# Reshaping an antibody against a bacterial 4Fe-4S dicluster protein

The target is a small, cysteine-rich bacterial protein containing a 4Fe-4S dicluster domain. The binder is an antibody Fv.

Target sequence: MGRFKISVNPEGCDGCAICLDVCPRGVFELESEKAVVSNAEKCENCTACFKQCPQKVISIGVPIENFYQ

Starting binder: VH: QVQLVQSGGEVKKPGASVKVSCKASGYIYPYDIISWVRQAPGQGLEWMGWIDLTSGETNYEQKFQGRVTMTTDTSTGTAYMELRSLTSDDTAVYYCARGYKLPSGGAPSNRRIVWGQGTTVTVSS VL: DIQLTQSPDSLAVSLGERATINCKSSQSLLYDRFKRNLLAWYQQKPGQPPKLLIYWASSRESGVPDRFSGSGSGTDFTLTISSLQAEDVAVYYCQQGLDDPYTFGGGTKVDIK

In silico complex, binder last:
């Protein structure tokens, strides 16, 4: 039940798939040889993907919907 | 461009050791590895093992366990492979290759792999 | 250990014709974490190191011509050269990346007929 804003900067992503490998929840998939977020709702904010991305192109934010809604 | 430069060819007697160097240029990322692969004359490619350039963690093929030691010097970006107790069956070209490993289980990814030029080791009596 | 069996051991193909190389694995190479088969194809010319053509069974490495394609899944994989060029004369190897030792196939020599 993840509501975290998670994104990949596609211009910096080189398609190494480390984020797919470390994510325990299957948040990412490969599209056009780059990581994309396909199941953001499954994210549990463990931050492994952010910490281990060699290109540092992954961002994880807190849910803001309760703040602005 | 990343380049790998290996040390020069060597001729050894049976029972001796050889230590091959492999110098990488460029930035070292987490999970970067150097793999070692050899090829006997007229034969196919044989995986020997890899070493993680950051942690120094190694993964050796079982037939080389006890005879091979892989090391790194992170200050120079150089990996080393030492093979001991040489026999004529160890005559081969030894290649290093730079890639990265997948963190779960250490499977090498071949994406963007870069190869050294090869080092010929001849073992003859 | 995962065994890779390449076939044929050699083939001769006329310029501009299709070359097909097979690699059969003793075990499935599917990696569940991102649903890819961890098989690579290399080209090697005499006196040179191997050159990566295909990774994850079907993904073409940057700079590799479109005539090279990889296909297959599980245990059966194919490298296809859709229109053989003179510079494609080489030995081709598959390699699995699923389990150590990360074994290579025995190689397939491709020549011009």
């Amino acid at each position: 039940m993840g509501r975290f804003k998670i994104s990949v900067n596609p211009e910096g992503c080189d398609g190494c798939a480390i984020c797919l490998d470390v994510c325990p929840r299957g948040v990412f998939e490969l599209e056009s040889e780059k990581a994309v977020v396909s199941n953001a709702e499954k994210c549990e904010n463990c931050t492994a993907c952010f910490k281990q991305c060699p290109q540092k192109v992954i961002s994880i934010g807190v849910p803001i919907e309760n703040f602005y809604q | 461009q990343v380049q790998l430069v290996q040390s020069g060819g060597e001729v050894k007697k049976p029972g001796a050791s050889v230590k091959v160097s492999c110098k990488a240029s460029g930035y070292i990322y987490p999970y970067d590895i150097i793999s070692w692969v050899r090829q006997a004359p007229g034969q196919g490619l044989e995986w020997m093992g890899w070493i993680d350039l950051t942690s120094g963690e190694t993964n050796y093929e079982q037939k080389f366990q006890g005879r091979v030691t892989m090391t790194t010097d992170t200050s120079t970006g150089t990996a080393y492979m030492e093979l001991r107790s040489l026999t004529s069956d160890d005559t081969a070209v030894y290649y290093c290759a730079r890639g990265y490993k997948l963190p779960s289980g250490g499977a090498p990814s071949n994406r963007r792999i870069v190869w050294g030029q090869g080092t010929t080791v001849t073992v003859s009596s | 250990d995962i065994q890779l069996t390449q076939s044929p051991d050699s083939l001769a193909v006329s310029l501009g014709e299709r070359a097909t190389i097979n690699c059969k694995s003793s075990q499935s190479l599917l990696y569940d974490r991102f649903k890819r088969n961890l098989l690579a194809w290399y080209q090697q010319k005499p006196g040179q190191p191997p050159k990566l053509l295909i990774y994850w069974a079907s993904s073409r490495e940057s700079g590799v011509p479109d005539r090279f394609s990889g296909s297959g899944s599980g245990t059966d994989f194919t490298l296809t050269i859709s229109s053989l060029q003179a510079e494609d004369v080489a030995v081709y190897y598959c390699q699995q990346g699923l389990d150590d030792p990360y074994t290579f196939g025995g190689g397939t020599k491709v020549d011009i007929k």

The site includes a loop from Asp14 to Ala17, helical residues Ile18, Leu20, Asp21, Val22 and Gln52, strand residue Leu30, and loop residues Glu33 and Pro54.

Binder residues carry H: for the heavy chain or L: for the light, while target residues have no prefix. Numbering runs sequentially along each chain. Each trial makes swaps in the template, the best design so far. All structures and outcomes here are computed predictions, and none comes from an assay.

## Trial 1: H:Gly106→Lys

Would the binder bind better or worse after H:Gly106→Lys?

Better, by prediction, so this variant becomes the template. Neither residue at this CDR-H3 position holds a steady target contact. Nearby, H:Leu102 gains packing against Ile18 and Asp21, while H:Pro103 loses it. Replacing a flexible glycine may reshape the loop, or the positive charge may suit the acidic site.

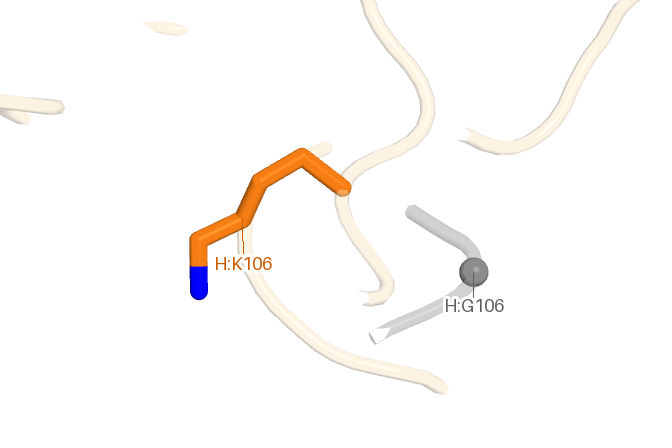
H:Gly106→Lys has no target residue close enough to draw; close-ups show old side chains in gray, new ones in orange and target residues in blue. The close-ups each come from a single predicted structure, whose polar contacts are dashed; the text goes by what most predictions agree on, which may be fewer bonds.

## Trial 2: H:Gly105→Ser and H:Asn110→Thr

Would the variant with H:Gly105→Ser and H:Asn110→Thr bind less well than the template?

No, it is predicted to bind about as well, and the template stays. In CDR-H3, H:Ser105 adds a backbone hydrogen bond to Asp21, but H:Ser104 loses a bond to that residue. H:Thr110 gives up the asparagine's faint contact with Gly15 and Cys16. Gains and losses may cancel.

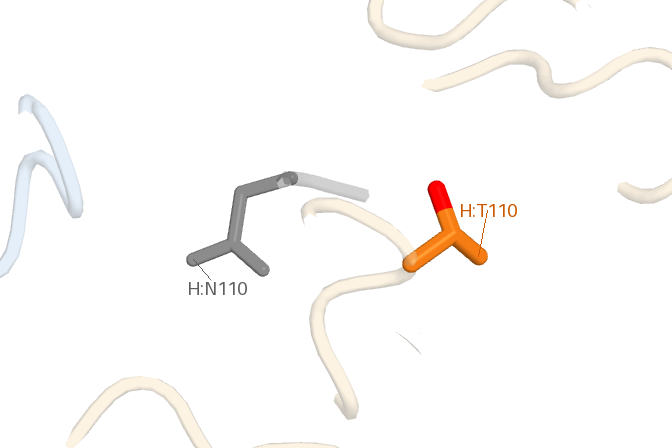
H:Asn110→Thr, with no target residue near enough to show.

## Trial 3: H:Leu102→Tyr and H:Arg112→Ile

Do H:Leu102→Tyr and H:Arg112→Ile raise, lower or preserve binding?

They lower predicted binding and are dropped. H:Tyr102 keeps the leucine's packing against Ile18 and Asp21 and hydrogen-bonds to the Cys16 backbone, but H:Tyr100 loses its own bond there. Uncharged H:Ile112 cannot keep the arginine's salt bridge to Asp14. Either swap could be responsible.

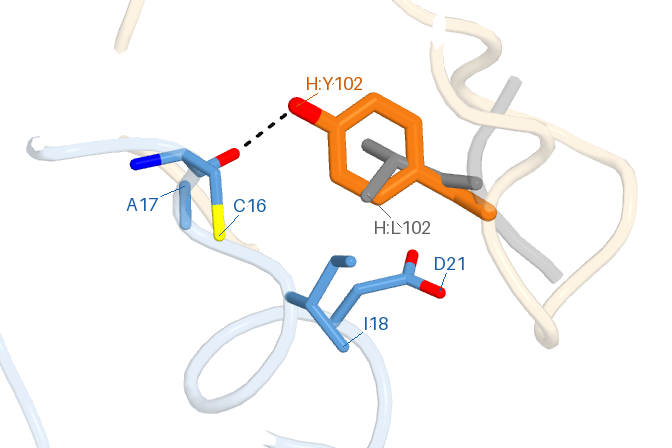
H:Leu102→Tyr beside Cys16, Ala17, Ile18 and Asp21.

## Trial 4: H:Tyr100→Asn, H:Leu102→Asn and H:Pro103→Arg

Is combining H:Tyr100→Asn, H:Leu102→Asn and H:Pro103→Arg favourable or unfavourable for binding?

Strongly unfavourable in the prediction, which yields no reliable pose. In the template, H:Tyr100 bonds to the Cys16 backbone and lies against Cys16 and Ile18, H:Leu102 meets Ile18 and Asp21, and H:Pro103 covers Val22. Making all three strongly polar probably strips a hydrophobic patch of its partners. The template stays.

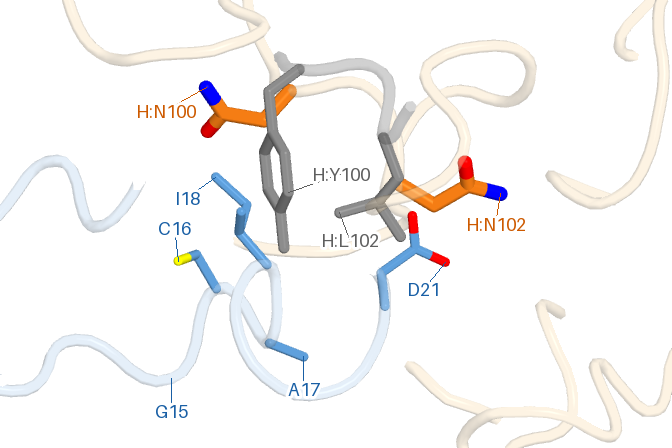
H:Tyr100→Asn and H:Leu102→Asn, overlaid on the template's pose near Cys16, Ile18 and Asp21.

## Trial 5: H:Arg111→Ala and L:Ser59→Arg

If built, would the variant with H:Arg111→Ala and L:Ser59→Arg beat the template?

Probably not; it is predicted to fall short and is set aside. H:Ala111 loses the arginine's light touch on Asp14 and Lys34. In CDR-L2, L:Arg59 replaces the serine's hydrogen bond to Glu33 with a salt bridge, but L:Arg36 loses its own bridge there and its Leu30 packing. The new arginine may merely displace an existing partner.

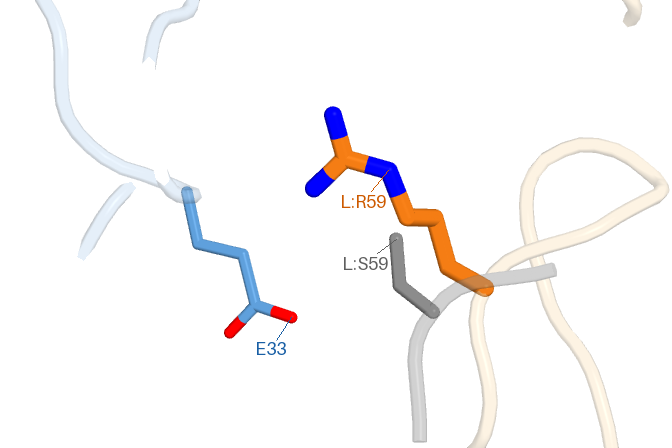
L:Ser59→Arg beside Glu33.

## Trial 6: H:Tyr31→Thr and L:Tyr31→Phe

Are H:Tyr31→Thr and L:Tyr31→Phe harmful or helpful together?

Very harmful, the prediction suggests, and the pair is dropped with no dependable pose. H:Tyr31 in CDR-H1 rests on Ile18 and hydrogen-bonds to Gln52, which threonine may be too short to reach. L:Tyr31 in CDR-L1 hydrogen-bonds to Asp21, and phenylalanine lacks the hydroxyl for that. The two effects cannot be separated.

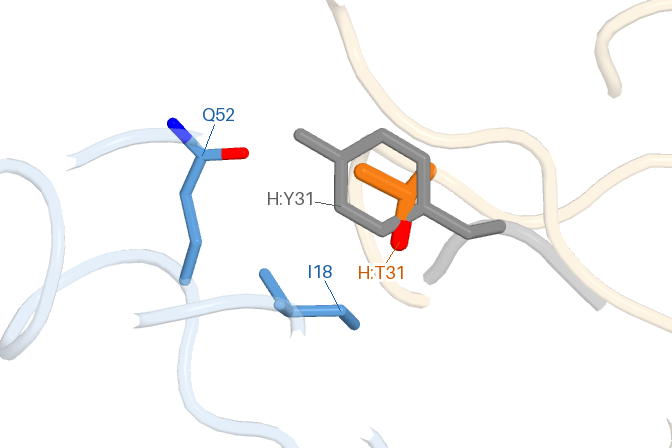
H:Tyr31→Thr with Ile18 and Gln52.

## Trial 7: H:Tyr29→Phe and L:Arg36→Gly

Would binding be better or worse after H:Tyr29→Phe and L:Arg36→Gly?

Far worse, as modelled, so the template stays. The variant cannot be placed with confidence. Phenylalanine could in principle keep H:Tyr29's packing against Pro54, whereas glycine removes the side chain that covers Leu30 and pairs with Glu33. That looks the larger loss, though the missing tyrosine hydroxyl may also matter.

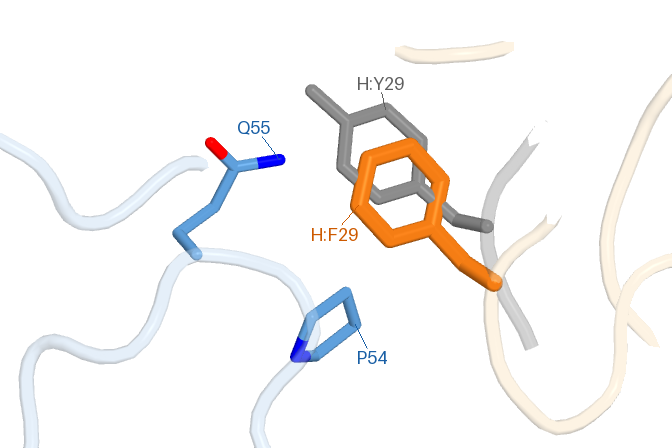
H:Tyr29→Phe with Pro54 and Gln55.

## Trial 8: H:Pro103→Ile, H:Arg112→Asp and L:Ser59→Lys

Would the variant with H:Pro103→Ile, H:Arg112→Asp and L:Ser59→Lys bind less well than the template?

Yes, far less well by prediction, with no trustworthy pose, and it is discarded. The swaps remove the proline ring from Val22 and the serine that bonds to Glu33. They also turn Asp14's salt-bridge partner negative, which plausibly repels it. No single swap can be blamed.

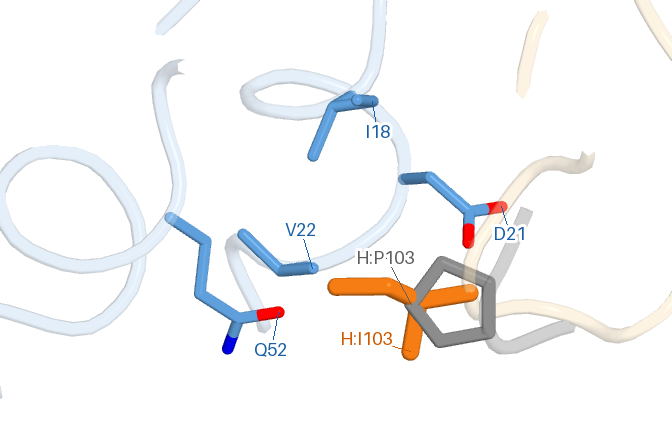
H:Pro103→Ile, overlaid on the template's pose near Ile18, Asp21, Val22 and Gln52.

## Trial 9: H:Thr54→Tyr

Does H:Thr54→Tyr raise, lower or preserve binding?

It roughly preserves predicted binding and is not carried forward. Neither residue at this CDR-H2 position touches the target steadily, so the larger ring apparently finds nothing to grip.

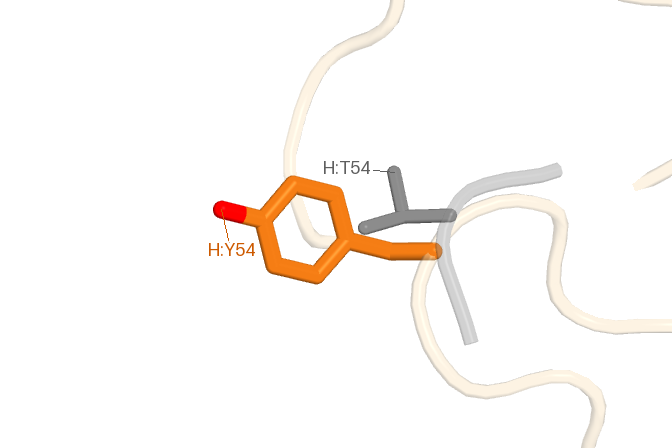
H:Thr54→Tyr, with no target residue near enough to show.

## Trial 10: H:Tyr31→Gln, H:Ser55→Asp and L:Phe34→Ile

Is combining H:Tyr31→Gln, H:Ser55→Asp and L:Phe34→Ile favourable or unfavourable?

Favourable for predicted binding, and all three enter the template. H:Gln31 keeps the Ile18 contact and the Gln52 hydrogen bond, suggesting that reach and polarity matter more here than a ring. L:Ile34 retains hydrophobic packing against Ala17 and Leu20 but leaves Asp21 and Leu30. Position H:55 stays out of steady contact.

Elsewhere, H:Pro103 regains Ile18 and Asp21, while L:Arg36 loses its bridge to Glu33. The credit belongs to the set.

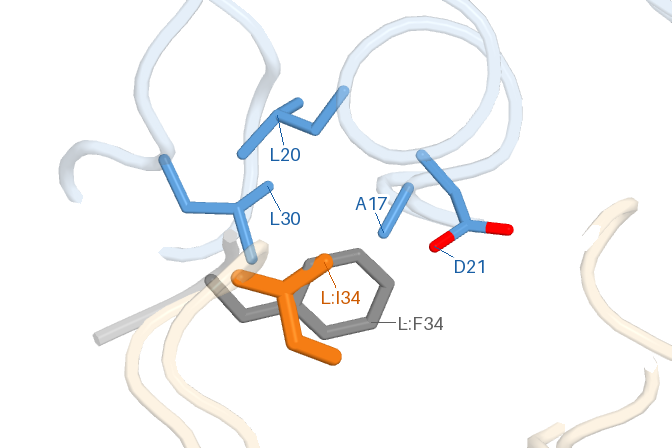
L:Phe34→Ile among Ala17, Leu20, Asp21 and Leu30.

## Trial 11: H:Lys101→Arg and H:Pro108→Ile

If built, would the variant with H:Lys101→Arg and H:Pro108→Ile beat the template?

Most likely yes, by prediction, and it becomes the template. Neither original CDR-H3 residue has a steady contact; afterwards H:Arg101 only grazes Ile18 and H:Ile108 still has none. H:Ser104 and L:Ile34 settle against Asp21 as H:Leu102 leaves Ile18. The contacts do not clearly explain the gain.

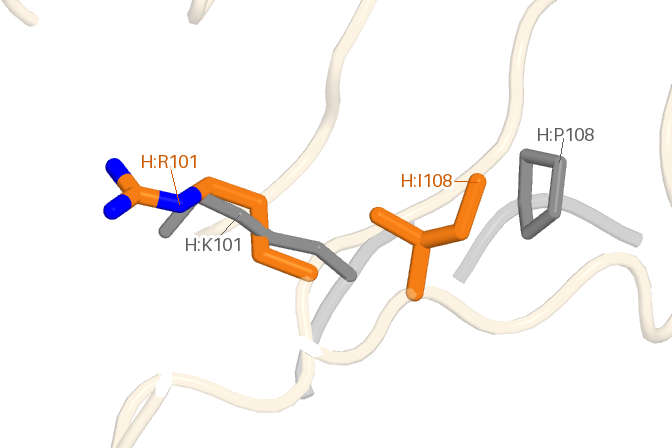
H:Lys101→Arg and H:Pro108→Ile, with no target residue near enough to show.

## Trial 12: H:Leu102→Ile, H:Pro103→Tyr and L:Arg33→Val

Are H:Leu102→Ile, H:Pro103→Tyr and L:Arg33→Val harmful or helpful together?

Very harmful to predicted binding; no convincing pose emerges, and the template stays. All three original residues touch Asp21. Valine cannot reproduce L:Arg33's side-chain hydrogen bonding, a likely cost at the Asp21 backbone, and tyrosine may crowd the proline's place against Ile18 and Val22.

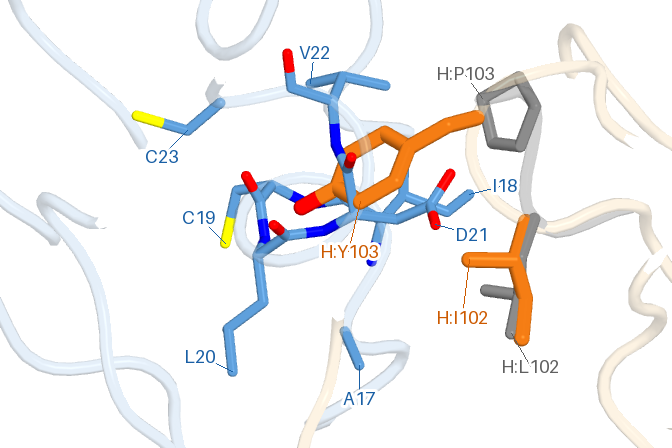
H:Pro103→Tyr and H:Leu102→Ile, overlaid on the template's pose near Ile18, Asp21 and Val22.

## Trial 13: H:Pro103→Leu

Would the binder bind better or worse after H:Pro103→Leu?

Far worse, by prediction, so proline stays. Leucine keeps Val22, reaches Gln52 and adds a backbone hydrogen bond to Asp21. However, it loses the proline's packing against Ile18 and Asp21, and H:Ser104 stops packing against Asp21 too. This lone swap suggests that the compact, rigid ring matters beyond its hydrophobicity, consistent with the earlier arginine, isoleucine and tyrosine variants.

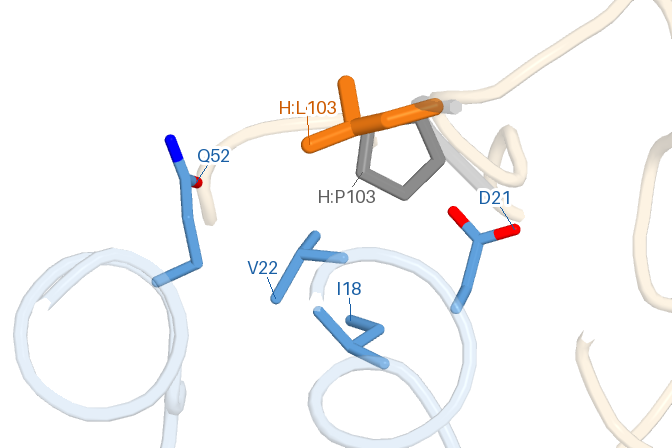
H:Pro103→Leu among Ile18, Asp21, Val22 and Gln52.

## Trial 14: H:Tyr29→Met and L:Ile34→Asn

Would the variant with H:Tyr29→Met and L:Ile34→Asn bind less well than the template?

Yes, much less well in the model, which leaves its pose uncertain, and it is dropped. Methionine removes the ring that lies against Pro54. Asparagine puts a polar amide where isoleucine meets Ala17, Leu20 and Asp21, probably a poor match for the first two.

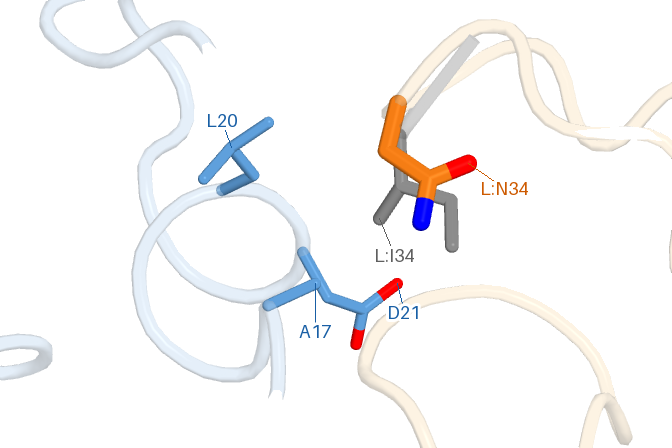
L:Ile34→Asn, overlaid on the template's pose near Ala17, Leu20 and Asp21.

## Trial 15: H:Leu102→Tyr and L:Arg36→Trp

Do H:Leu102→Tyr and L:Arg36→Trp raise, lower or preserve binding?

They lower predicted binding, so the template stays. H:Tyr102 keeps Asp21, adds Ala17 and Ile18, and again bonds to the Cys16 backbone, while H:Pro103 loses Asp21. L:Trp36 covers Leu30 as arginine does, but without a positive charge. The contacts leave the decline unexplained, although both H:Tyr102 variants fall short.

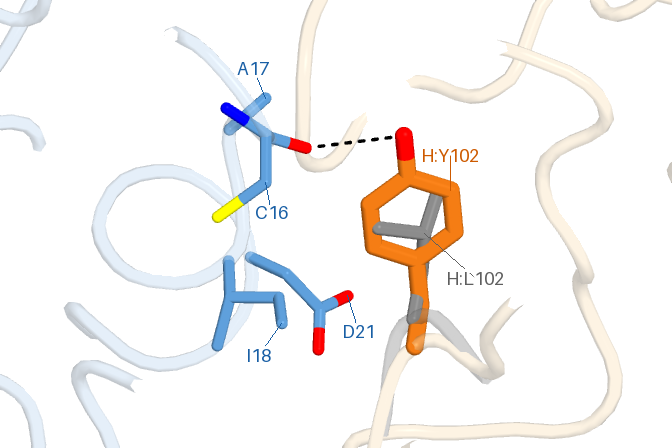
H:Leu102→Tyr beside Cys16, Ala17, Ile18 and Asp21.

## Trial 16: H:Ile28→Thr and H:Arg111→Lys

Is pairing H:Ile28→Thr with H:Arg111→Lys favourable or unfavourable?

Favourable, as predicted, and both enter the template. H:Lys111 keeps the arginine's bond to the Asp14 backbone and its Gly15 packing, then adds Cys16 and a salt bridge to Glu33. Its smaller charged tip may fit better between these residues. Position H:28 in CDR-H1 makes no steady contact either way, but an indirect contribution remains possible.

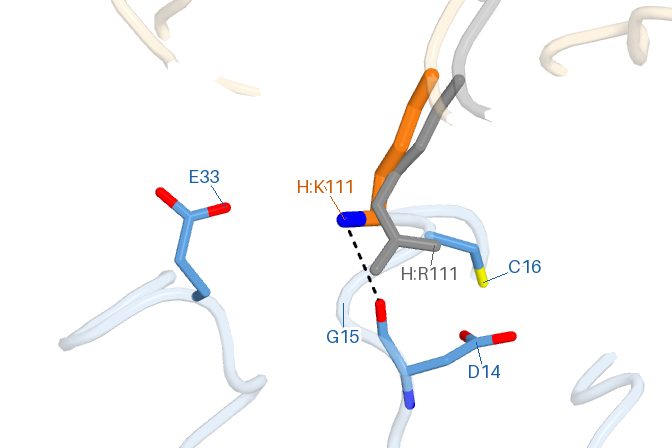
H:Arg111→Lys among Asp14, Gly15, Cys16 and Glu33.

## Trial 17: H:Pro30→Val, H:Leu102→Arg and L:Tyr55→His

If built, would the variant with H:Pro30→Val, H:Leu102→Arg and L:Tyr55→His beat the template?

Probably not; it is predicted to fall far short and is discarded. H:Arg102 adds a salt bridge to the leucine's Asp21 contact and bonds to the Cys16 and Ala17 backbones. But H:Val30 loses the proline's Pro54 packing, and the shorter L:His55 loses the framework tyrosine's hydrogen bond to Glu33. H:Gln31 also leaves Ile18, and H:Ser104 loses its backbone bond to Asp21. These scattered losses may outweigh the new bonds.

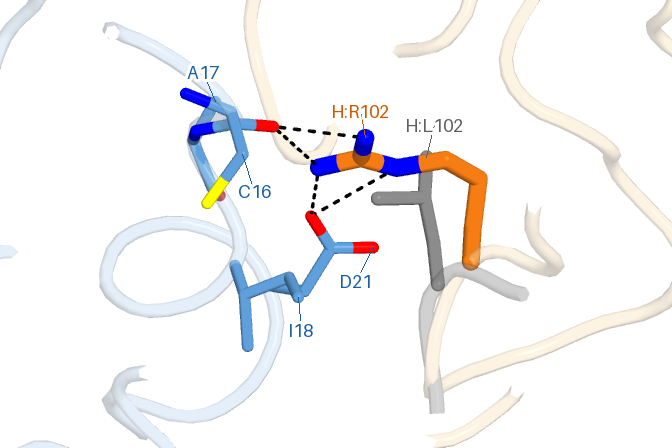
H:Leu102→Arg beside Cys16, Ala17, Ile18 and Asp21.

## The final design and what the target wants

The best design comes from trial 16, with a confidently modelled interface and far better predicted binding than the start. It carries H:Ile28→Thr, H:Tyr31→Gln, H:Ser55→Asp, H:Lys101→Arg, H:Gly106→Lys, H:Pro108→Ile, H:Arg111→Lys and L:Phe34→Ile.

Final binder: VH: QVQLVQSGGEVKKPGASVKVSCKASGYTYPQDIISWVRQAPGQGLEWMGWIDLTDGETNYEQKFQGRVTMTTDTSTGTAYMELRSLTSDDTAVYYCARGYRLPSGKAISNKRIVWGQGTTVTVSS VL: DIQLTQSPDSLAVSLGERATINCKSSQSLLYDRIKRNLLAWYQQKPGQPPKLLIYWASSRESGVPDRFSGSGSGTDFTLTISSLQAEDVAVYYCQQGLDDPYTFGGGTKVDIK

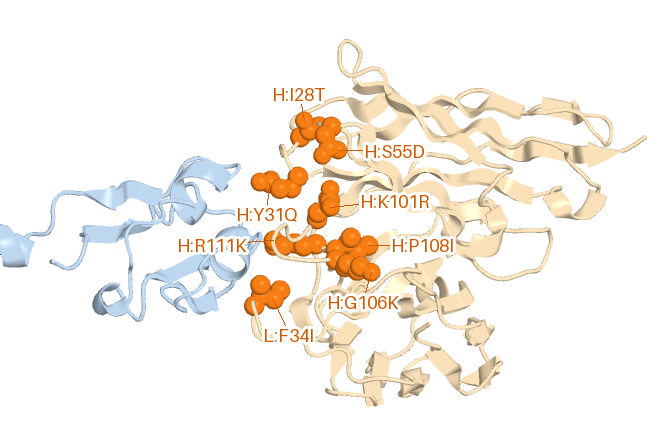
The final complex shows the target in pale blue, the binder in pale orange and side chains changed from the start as orange spheres.

The predictions favor nonpolar cover for the target's hydrophobic surface: H:Tyr100 and H:Pro103 over Ile18, with the proline also on Val22; L:Ile34 and L:Trp56 around Ala17, Leu20 and Leu30; and the rings of H:Tyr29 and H:Pro30 against Pro54.

They also favor hydrogen-bond donors and positive charges at the polar residues. Asp21 takes H:Ser104, L:Tyr31 and L:Arg33, with H:Leu102 alongside. Asp14 pairs with H:Arg112, Glu33 with H:Lys111 and L:Tyr55, and Gln52 with H:Gln31.

The clearest thing to avoid is replacing H:Pro103. Grouped swaps also caution against replacing H:Leu102 or L:Arg36, putting polar residues on the hydrophobic patches, or removing the positive charge facing Asp14. A new bond is no guarantee of better predicted binding when its neighbours lose theirs.